# Nanobody mutations against a Sphingobium ABM domain-containing protein

Target, an ABM domain-containing protein from Sphingobium (possibly one domain of it): MAEDMILIDVALTTTEANRGALVSLLGQTVAGSEAEPGCATYRATVALDDPLKFHILELWESESAYLAHCKGAPLARFLEQLPGCGTIVSINRRTGPFQPYEKKA

Starting nanobody: QVQLVESGGGSVQAGGSLRLSCAASGNTLYIKTIGWFRQAPGKEREGVAALDLSDGSTYYADSVKGRFTVSLDNAKNTVYLQMNSLKPEDTALYYCAAKYMFVAPNWPNEDEYSYWGQGTQVTVSA

Structure prediction before any mutation:
Amino acid sequence: MAEDMILIDVALTTTEANRGALVSLLGQTVAGSEAEPGCATYRATVALDDPLKFHILELWESESAYLAHCKGAPLARFLEQLPGCGTIVSINRRTGPFQPYEKKA
Amino acid sequence: QVQLVESGGGSVQAGGSLRLSCAASGNTLYIKTIGWFRQAPGKEREGVAALDLSDGSTYYADSVKGRFTVSLDNAKNTVYLQMNSLKPEDTALYYCAAKYMFVAPNWPNEDEYSYWGQGTQVTVSA
């Protein structure tokens, strides 16, 4: 049975002094999280117009995969260390099939 | 990490009252909901009550509505479960649990809760 996928967009900010630490933490978090079962996408990005604004884009194949992530070590470590180097501004969650774009011939 | 410690369990006769406490410590910044669950011997664990820390909303299983009340003491970072008019079928190991603000709001679904206490026993004699 196909389950709805879970899309997460986490917006984050940092300061010039803390930016390097946030980049390092995000790299570790991405590496740990993308290895988890059911993770389709886990990427950290920075805004072209503001080097202090970051986003994490997550796509989970099912709600059960996302809930397992929410119990996992990568997220727990991220949330524990984040206050030392950055701030979550918003978290947006959407559910849906999120089918890949296929260009028809 | 979040640590949760339950206390206040014990033995009472039917019709009696107990108040359970769930003391939270650690990184609680992203915690939205504290839930109470119970597991009777040989049964599946079930949701009993929950409290949304952001707006104070409360939720109860039908079997405990009108008898149990959940509340928060912000100063002590502690959630209480007041259990009145206790029945033998309320006998169980009671757990508190916490879930993040970014998890979907289905309060009785234990899979949504990331942190759990060790439990406190409640025994109600006929």

The site is a largely helical face of the target, where Cys70, Leu75, Leu79 and the strand residues Ile88 and Ile91 form a hydrophobic patch. Polar Glu63, Lys71 and Glu80 lie around it. The nanobody engages this face mainly through CDR1 and CDR3, and is numbered sequentially rather than by an antibody scheme.

Every structure and binding outcome here comes from computation, not experiment.

## Lys99Ile

The binder's CDR3 residue Lys99 has no steady contact with the target. The model says Lys99Ile weakens the interface. Ile99 makes no contact either, and binder Val103 gains one with target Leu67, so the contacts do not explain the loss.

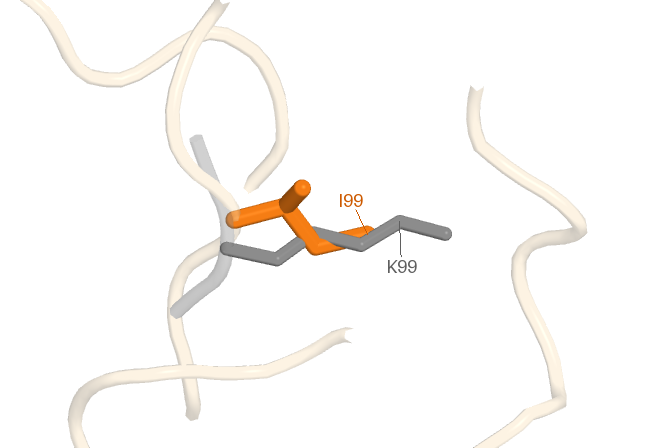
Lys99Ile, with the old side chain gray and the new one orange; target residues, blue in these close-ups, are too distant to appear. Only one of the repeated predictions is pictured each time, with dashes for its possible hydrogen bonds; only those that persist from model to model count as bonds in the text.

## Tyr115Asp

Tyr115, in CDR3, only grazes target Ala76. After Tyr115Asp, the binder is predicted to bind far more loosely. Asp115 holds no contact, binder Tyr100 loses target Cys70 and Leu75, and binder Gln1 loses its backbone hydrogen bond to target Glu80. The ring may brace neighbouring binder residues.

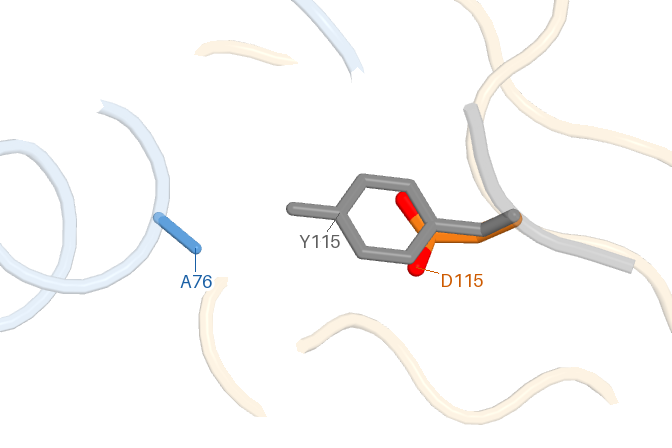
Tyr115Asp beside target Ala76.

## Tyr100Ala

Tyr100, in CDR3, rests against target Cys70, Leu75 and Leu79. With Tyr100Ala, predicted binding is far weaker than for the best design so far, still the starting nanobody. No reliable bound structure emerges, probably because a methyl group cannot cover the patch as the ring does.

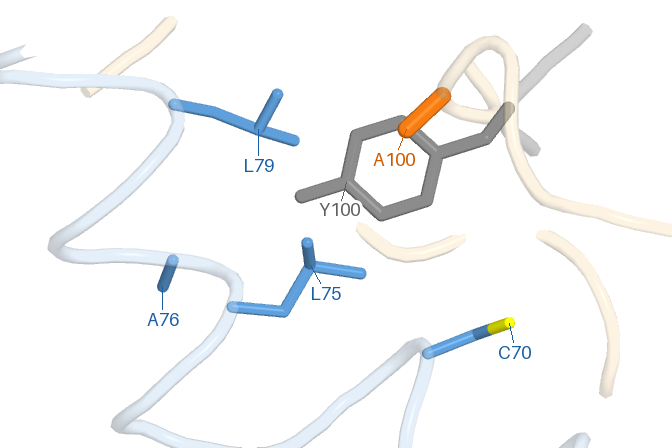
Tyr100Ala with target Cys70, Leu75, Ala76 and Leu79.

## Tyr30Ser

In CDR1, Tyr30 lies against target Leu79 and Ile88. Tyr30Ser greatly destabilizes the modelled complex, leaving the binder's placement uncertain. Small, polar serine is presumably a poor partner for these greasy side chains.

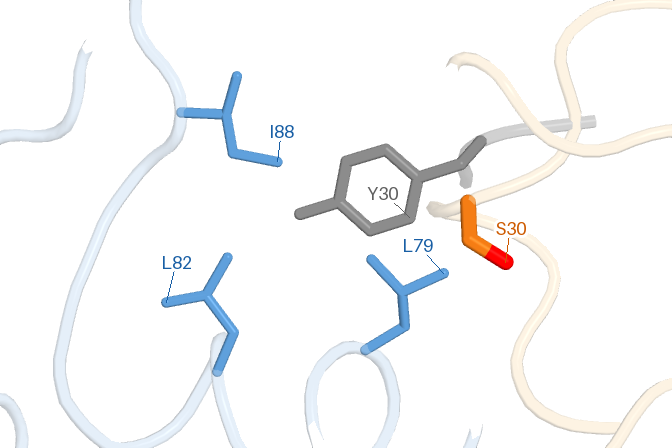
Tyr30Ser with target Leu79, Leu82 and Ile88.

## Tyr30Phe

This mutation removes only the hydroxyl from the binder ring touching target Leu79 and Ile88. The design is expected to bind about as strongly as the best so far. Phe30 keeps both contacts, suggesting that the ring does the work. Tyrosine stays for now.

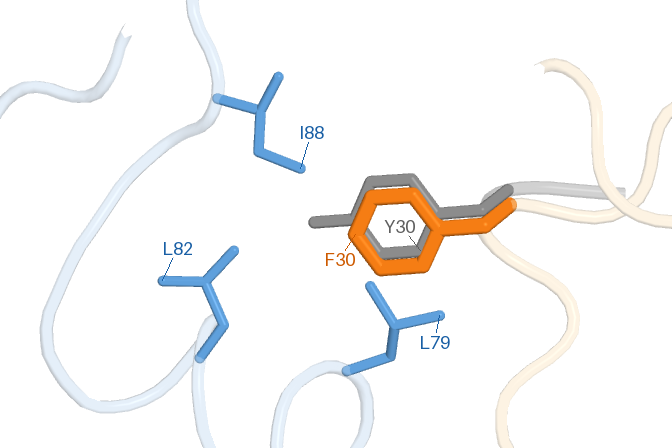
Tyr30Phe with target Leu79, Leu82 and Ile88.

## Tyr100Trp

Tryptophan enlarges the binder ring that meets target Cys70, Leu75 and Leu79. Predicted affinity is badly compromised. Trp100 retains Cys70 and Leu79 and hydrogen-bonds to the Cys70 backbone, while binder Tyr30 gains target Leu82, but the Leu75 contact is gone. With alanine also disfavored, this position seems to need a particular shape, not just bulk.

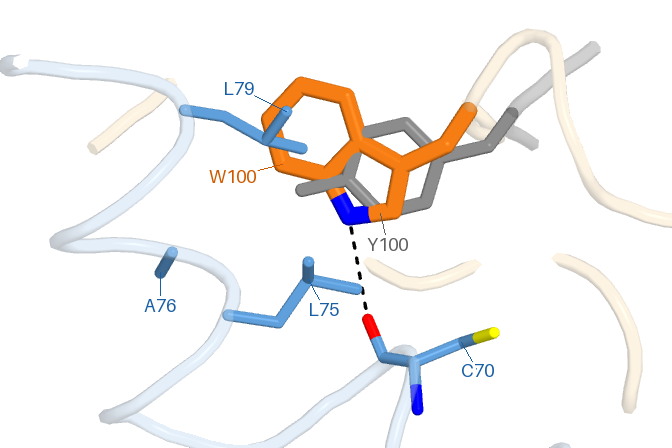
Tyr100Trp with target Cys70, Leu75, Ala76 and Leu79.

## Tyr30Pro

Proline replaces the CDR1 tyrosine that leans on target Leu79 and Ile88. The model says this greatly weakens the interface, and it cannot settle on a bound arrangement. Proline lacks an aromatic ring's reach and may also bend the loop.

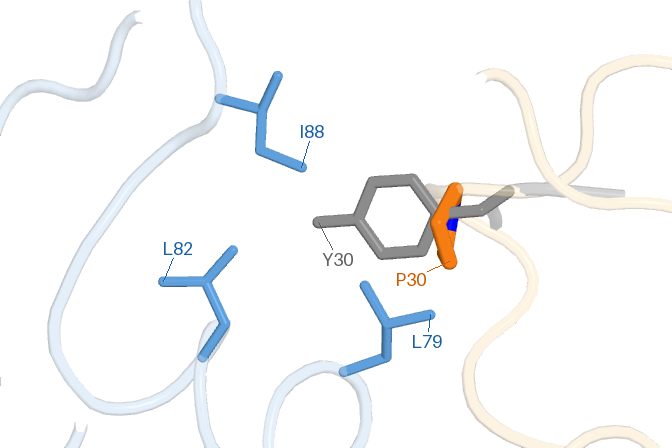
Tyr30Pro with target Leu79, Leu82 and Ile88.

## Tyr115Phe

Binder Tyr115, at the fringe near target Ala76, loses its hydroxyl. After Tyr115Phe, predicted binding is about as before, and the mutation is not kept. Phe115 has no steady target contact. Set beside aspartate, this suggests that the ring has a supporting role within the binder.

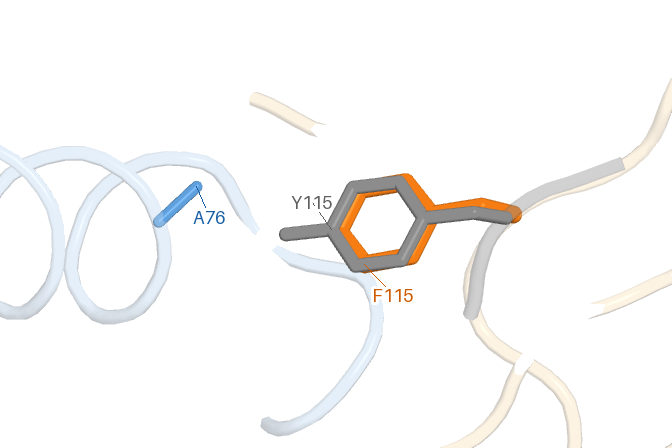
Tyr115Phe beside target Ala76.

## Asp111Asn and Tyr113Gly

In CDR3, Asp111 makes a backbone hydrogen bond with target Lys71, which Tyr113 just brushes. The double mutant is predicted to be far looser than the best design so far, with no trustworthy docking. Losing a negative charge near the lysine could matter, as could a floppier loop, but this design cannot separate the two.

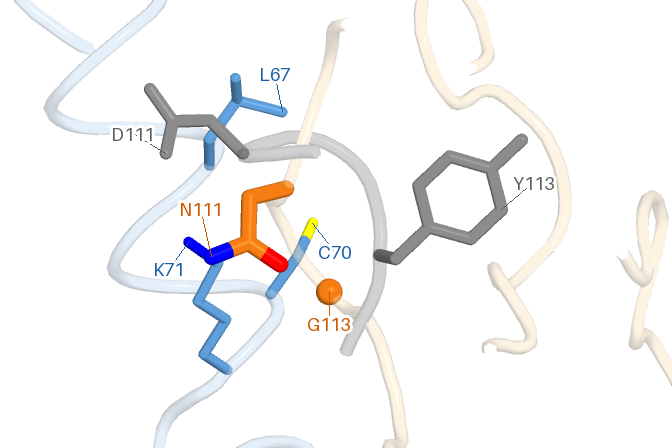
Asp111Asn and Tyr113Gly overlaid on the earlier design's pose, with target Leu67, Cys70 and Lys71.

## Phe102Arg

Phe102, in CDR3, nestles against target Cys70, Leu75, Leu79 and Ile91 and has a backbone hydrogen bond with Tyr66. Phe102Arg destabilizes the modelled complex. Arg102 adds a salt bridge to target Glu58 and another hydrogen bond to Tyr66, but gives up Leu79. The polar gains probably do not repay putting a charge in hydrophobic surroundings.

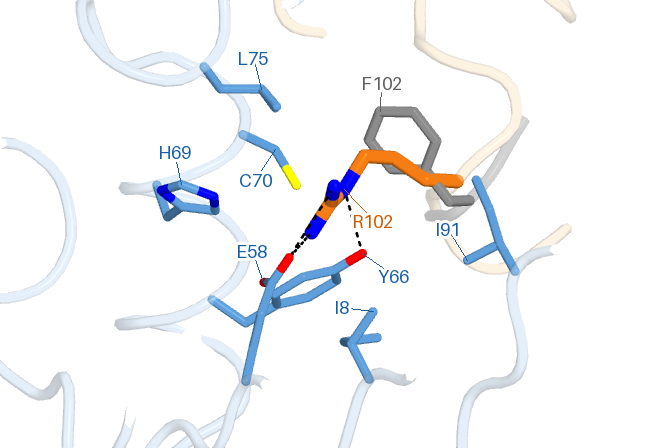
Phe102Arg with target Ile8, Glu58, Tyr66, His69, Cys70, Leu75 and Ile91.

## Tyr113Leu

Binder Tyr113, in marginal contact with target Lys71, now changes alone. This design is expected to bind far more weakly than the best so far, and it cannot be placed with confidence. So light a contact does not explain the drop; the tyrosine may help hold CDR3 in shape.

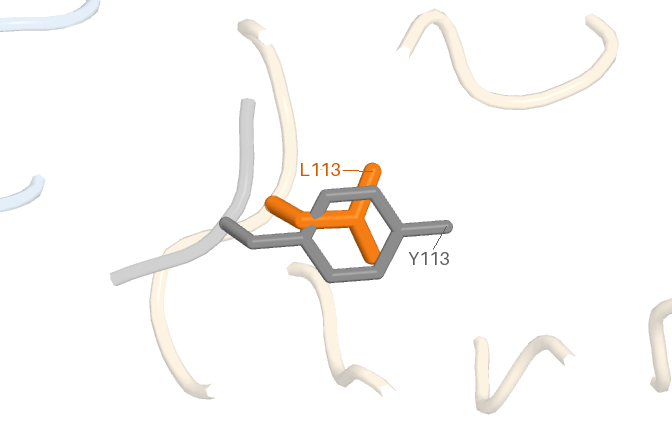
Tyr113Leu, with no target residue near enough to draw.

## Phe102Ile

Isoleucine replaces the binder ring lying among target Cys70, Leu75, Leu79 and Ile91. Predicted affinity falls steeply, and no dependable complex forms in the model. Hydrophobicity alone appears insufficient: a short, branched side chain may miss surfaces that phenylalanine, and even arginine, can reach.

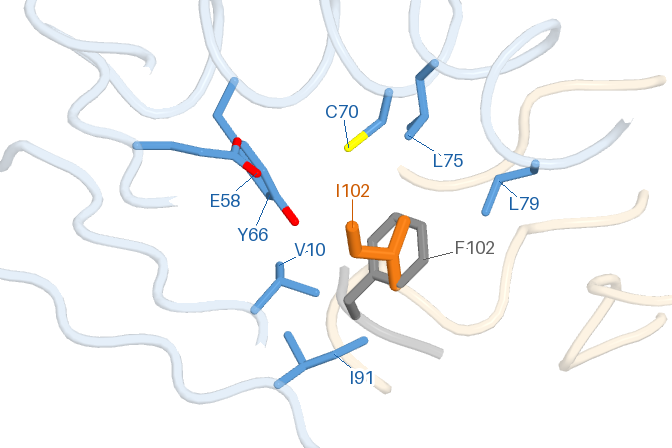
Phe102Ile with target Val10, Glu58, Tyr66, Cys70, Leu75, Leu79 and Ile91.

## Met101Trp

Met101 sits between two CDR3 aromatics but has no lasting target contact. The model says Met101Trp strengthens the interface, making this the best design so far. Trp101 reaches target Ile91, and binder Tyr30 picks up Pro83. Binder Tyr100 and Phe102 both lose target Cys70, and Phe102 loses its hydrogen bond with Tyr66. Covering more of the hydrophobic strand with the indole ring seems to outweigh these losses.

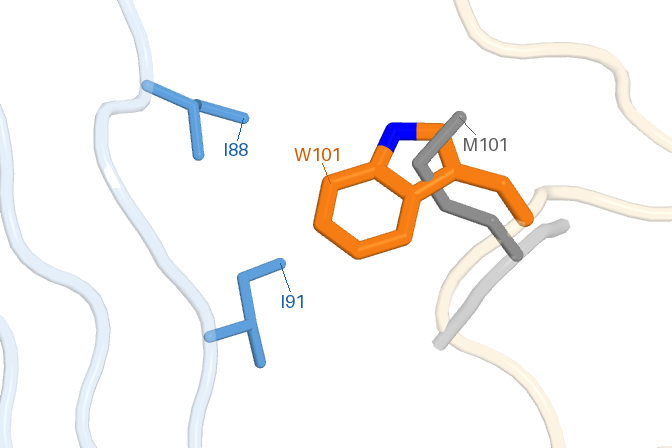
Met101Trp with target Ile88 and Ile91.

## Tyr100Leu and Tyr113Phe

In the Trp101 binder, Tyr100 touches target Leu75 and Leu79, while Tyr113 skims Lys71. After both mutations, binding is predicted to be much looser, and the binding mode is unresolved. Both positions have already proved sensitive, so neither mutation can be singled out.

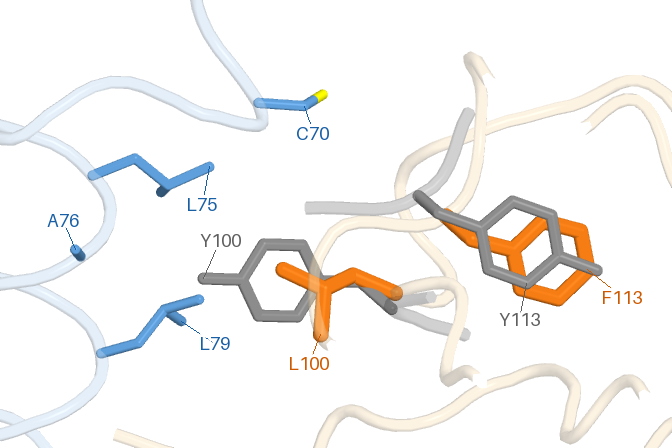
Tyr100Leu and Tyr113Phe with target Cys70, Leu75, Ala76 and Leu79.

## Tyr30Phe and Glu112Tyr

Binder Tyr30 now contacts target Leu79 and Pro83. Glu112, in CDR3, touches target Leu67 and sits near the like charge of Glu63. The pair is predicted to bind tighter than the best design so far, and both mutations carry forward.

Phe30 keeps the same partners. Tyr112 lies against Leu67 and Glu63 and hydrogen-bonds to the latter. Since Tyr30Phe alone was neutral earlier, trading repulsion for a hydrogen bond at 112 is the likelier cause, though Glu112Tyr is not tested alone.

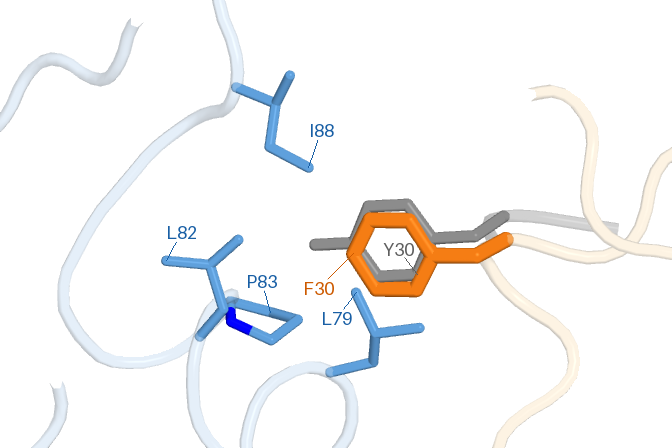
Tyr30Phe with target Leu79, Leu82, Pro83 and Ile88.

## Tyr100Glu and Phe102Leu

Binder Tyr100 currently meets target Leu79, and Phe102 meets Leu75, Leu79 and Ile91. Together these mutations severely destabilize the modelled complex, which has no well-defined orientation. Two rings leave the hydrophobic patch and a charge enters it, and any of these changes could contribute.

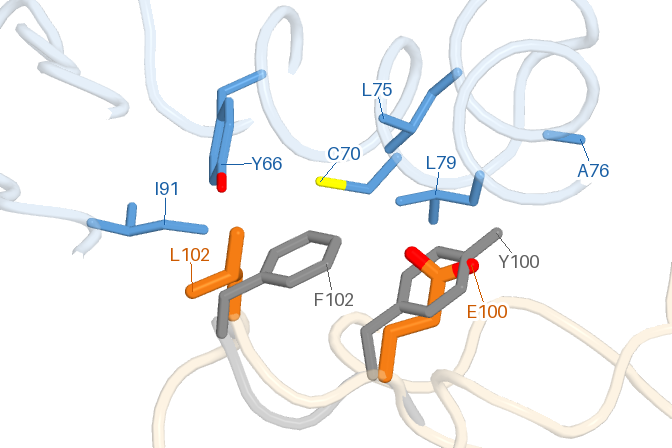
Tyr100Glu and Phe102Leu overlaid on the earlier design's pose, with target Tyr66, Cys70, Leu75, Ala76, Leu79 and Ile91.

## Ala104Pro

Ala104, in CDR3, makes no consistent target contact. With Ala104Pro, the binder is expected to bind more strongly than the best design so far, and the mutation is kept. Pro104 presses against target Arg93, although binder Asn27 and Leu29 lose their packing with target Glu80 and Pro83, respectively. Proline may both add contact surface and stiffen the loop in a suitable shape.

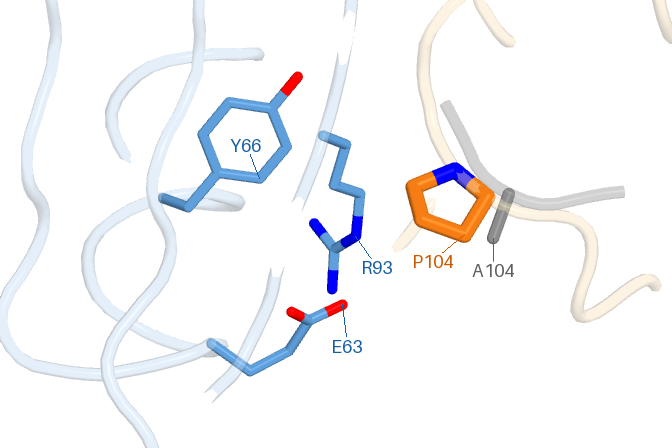
Ala104Pro with target Glu63, Tyr66 and Arg93.

## The resulting design

The best design overall carries Tyr30Phe, Met101Trp, Ala104Pro and Glu112Tyr. It has a confidently modelled interface and is predicted to bind far better than the starting nanobody.

Final sequence: QVQLVESGGGSVQAGGSLRLSCAASGNTLFIKTIGWFRQAPGKEREGVAALDLSDGSTYYADSVKGRFTVSLDNAKNTVYLQMNSLKPEDTALYYCAAKYWFVPPNWPNEDYYSYWGQGTQVTVSA

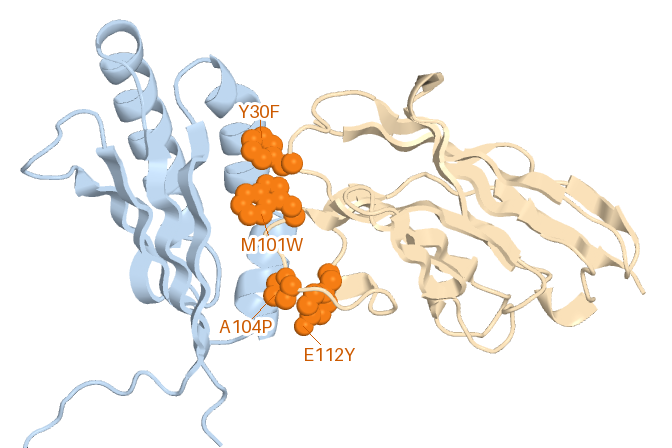
The final complex, with the target pale blue, the binder pale orange and the mutated side chains as orange spheres.

## What this target wants

The predictions favor aromatic cover for the target's hydrophobic patch. Binder Tyr100 and Phe102 share Leu75 and Leu79, Phe102 also reaches Ile91, and Trp101 covers Ile88 and Ile91. Binder position 30 takes tyrosine or phenylalanine against Leu79, Pro83 and Ile88.

Around this core, they favor proline at 104 against target Arg93 and, with less certainty, tyrosine at 112 rather than an acid facing target Glu63. Binder Asn27 and Ser114 retain hydrogen bonds to the target backbone at Leu79 and Cys70, and Val103 touches Cys70, though none of the three is varied.

The predictions disfavor serine or proline at 30, shrinking or enlarging Tyr100, and isoleucine or arginine at 102, even when arginine gains a salt bridge. They also favor keeping Lys99, Tyr113 and a ring at 115: these binder residues have little or no target contact, yet replacing them can be costly.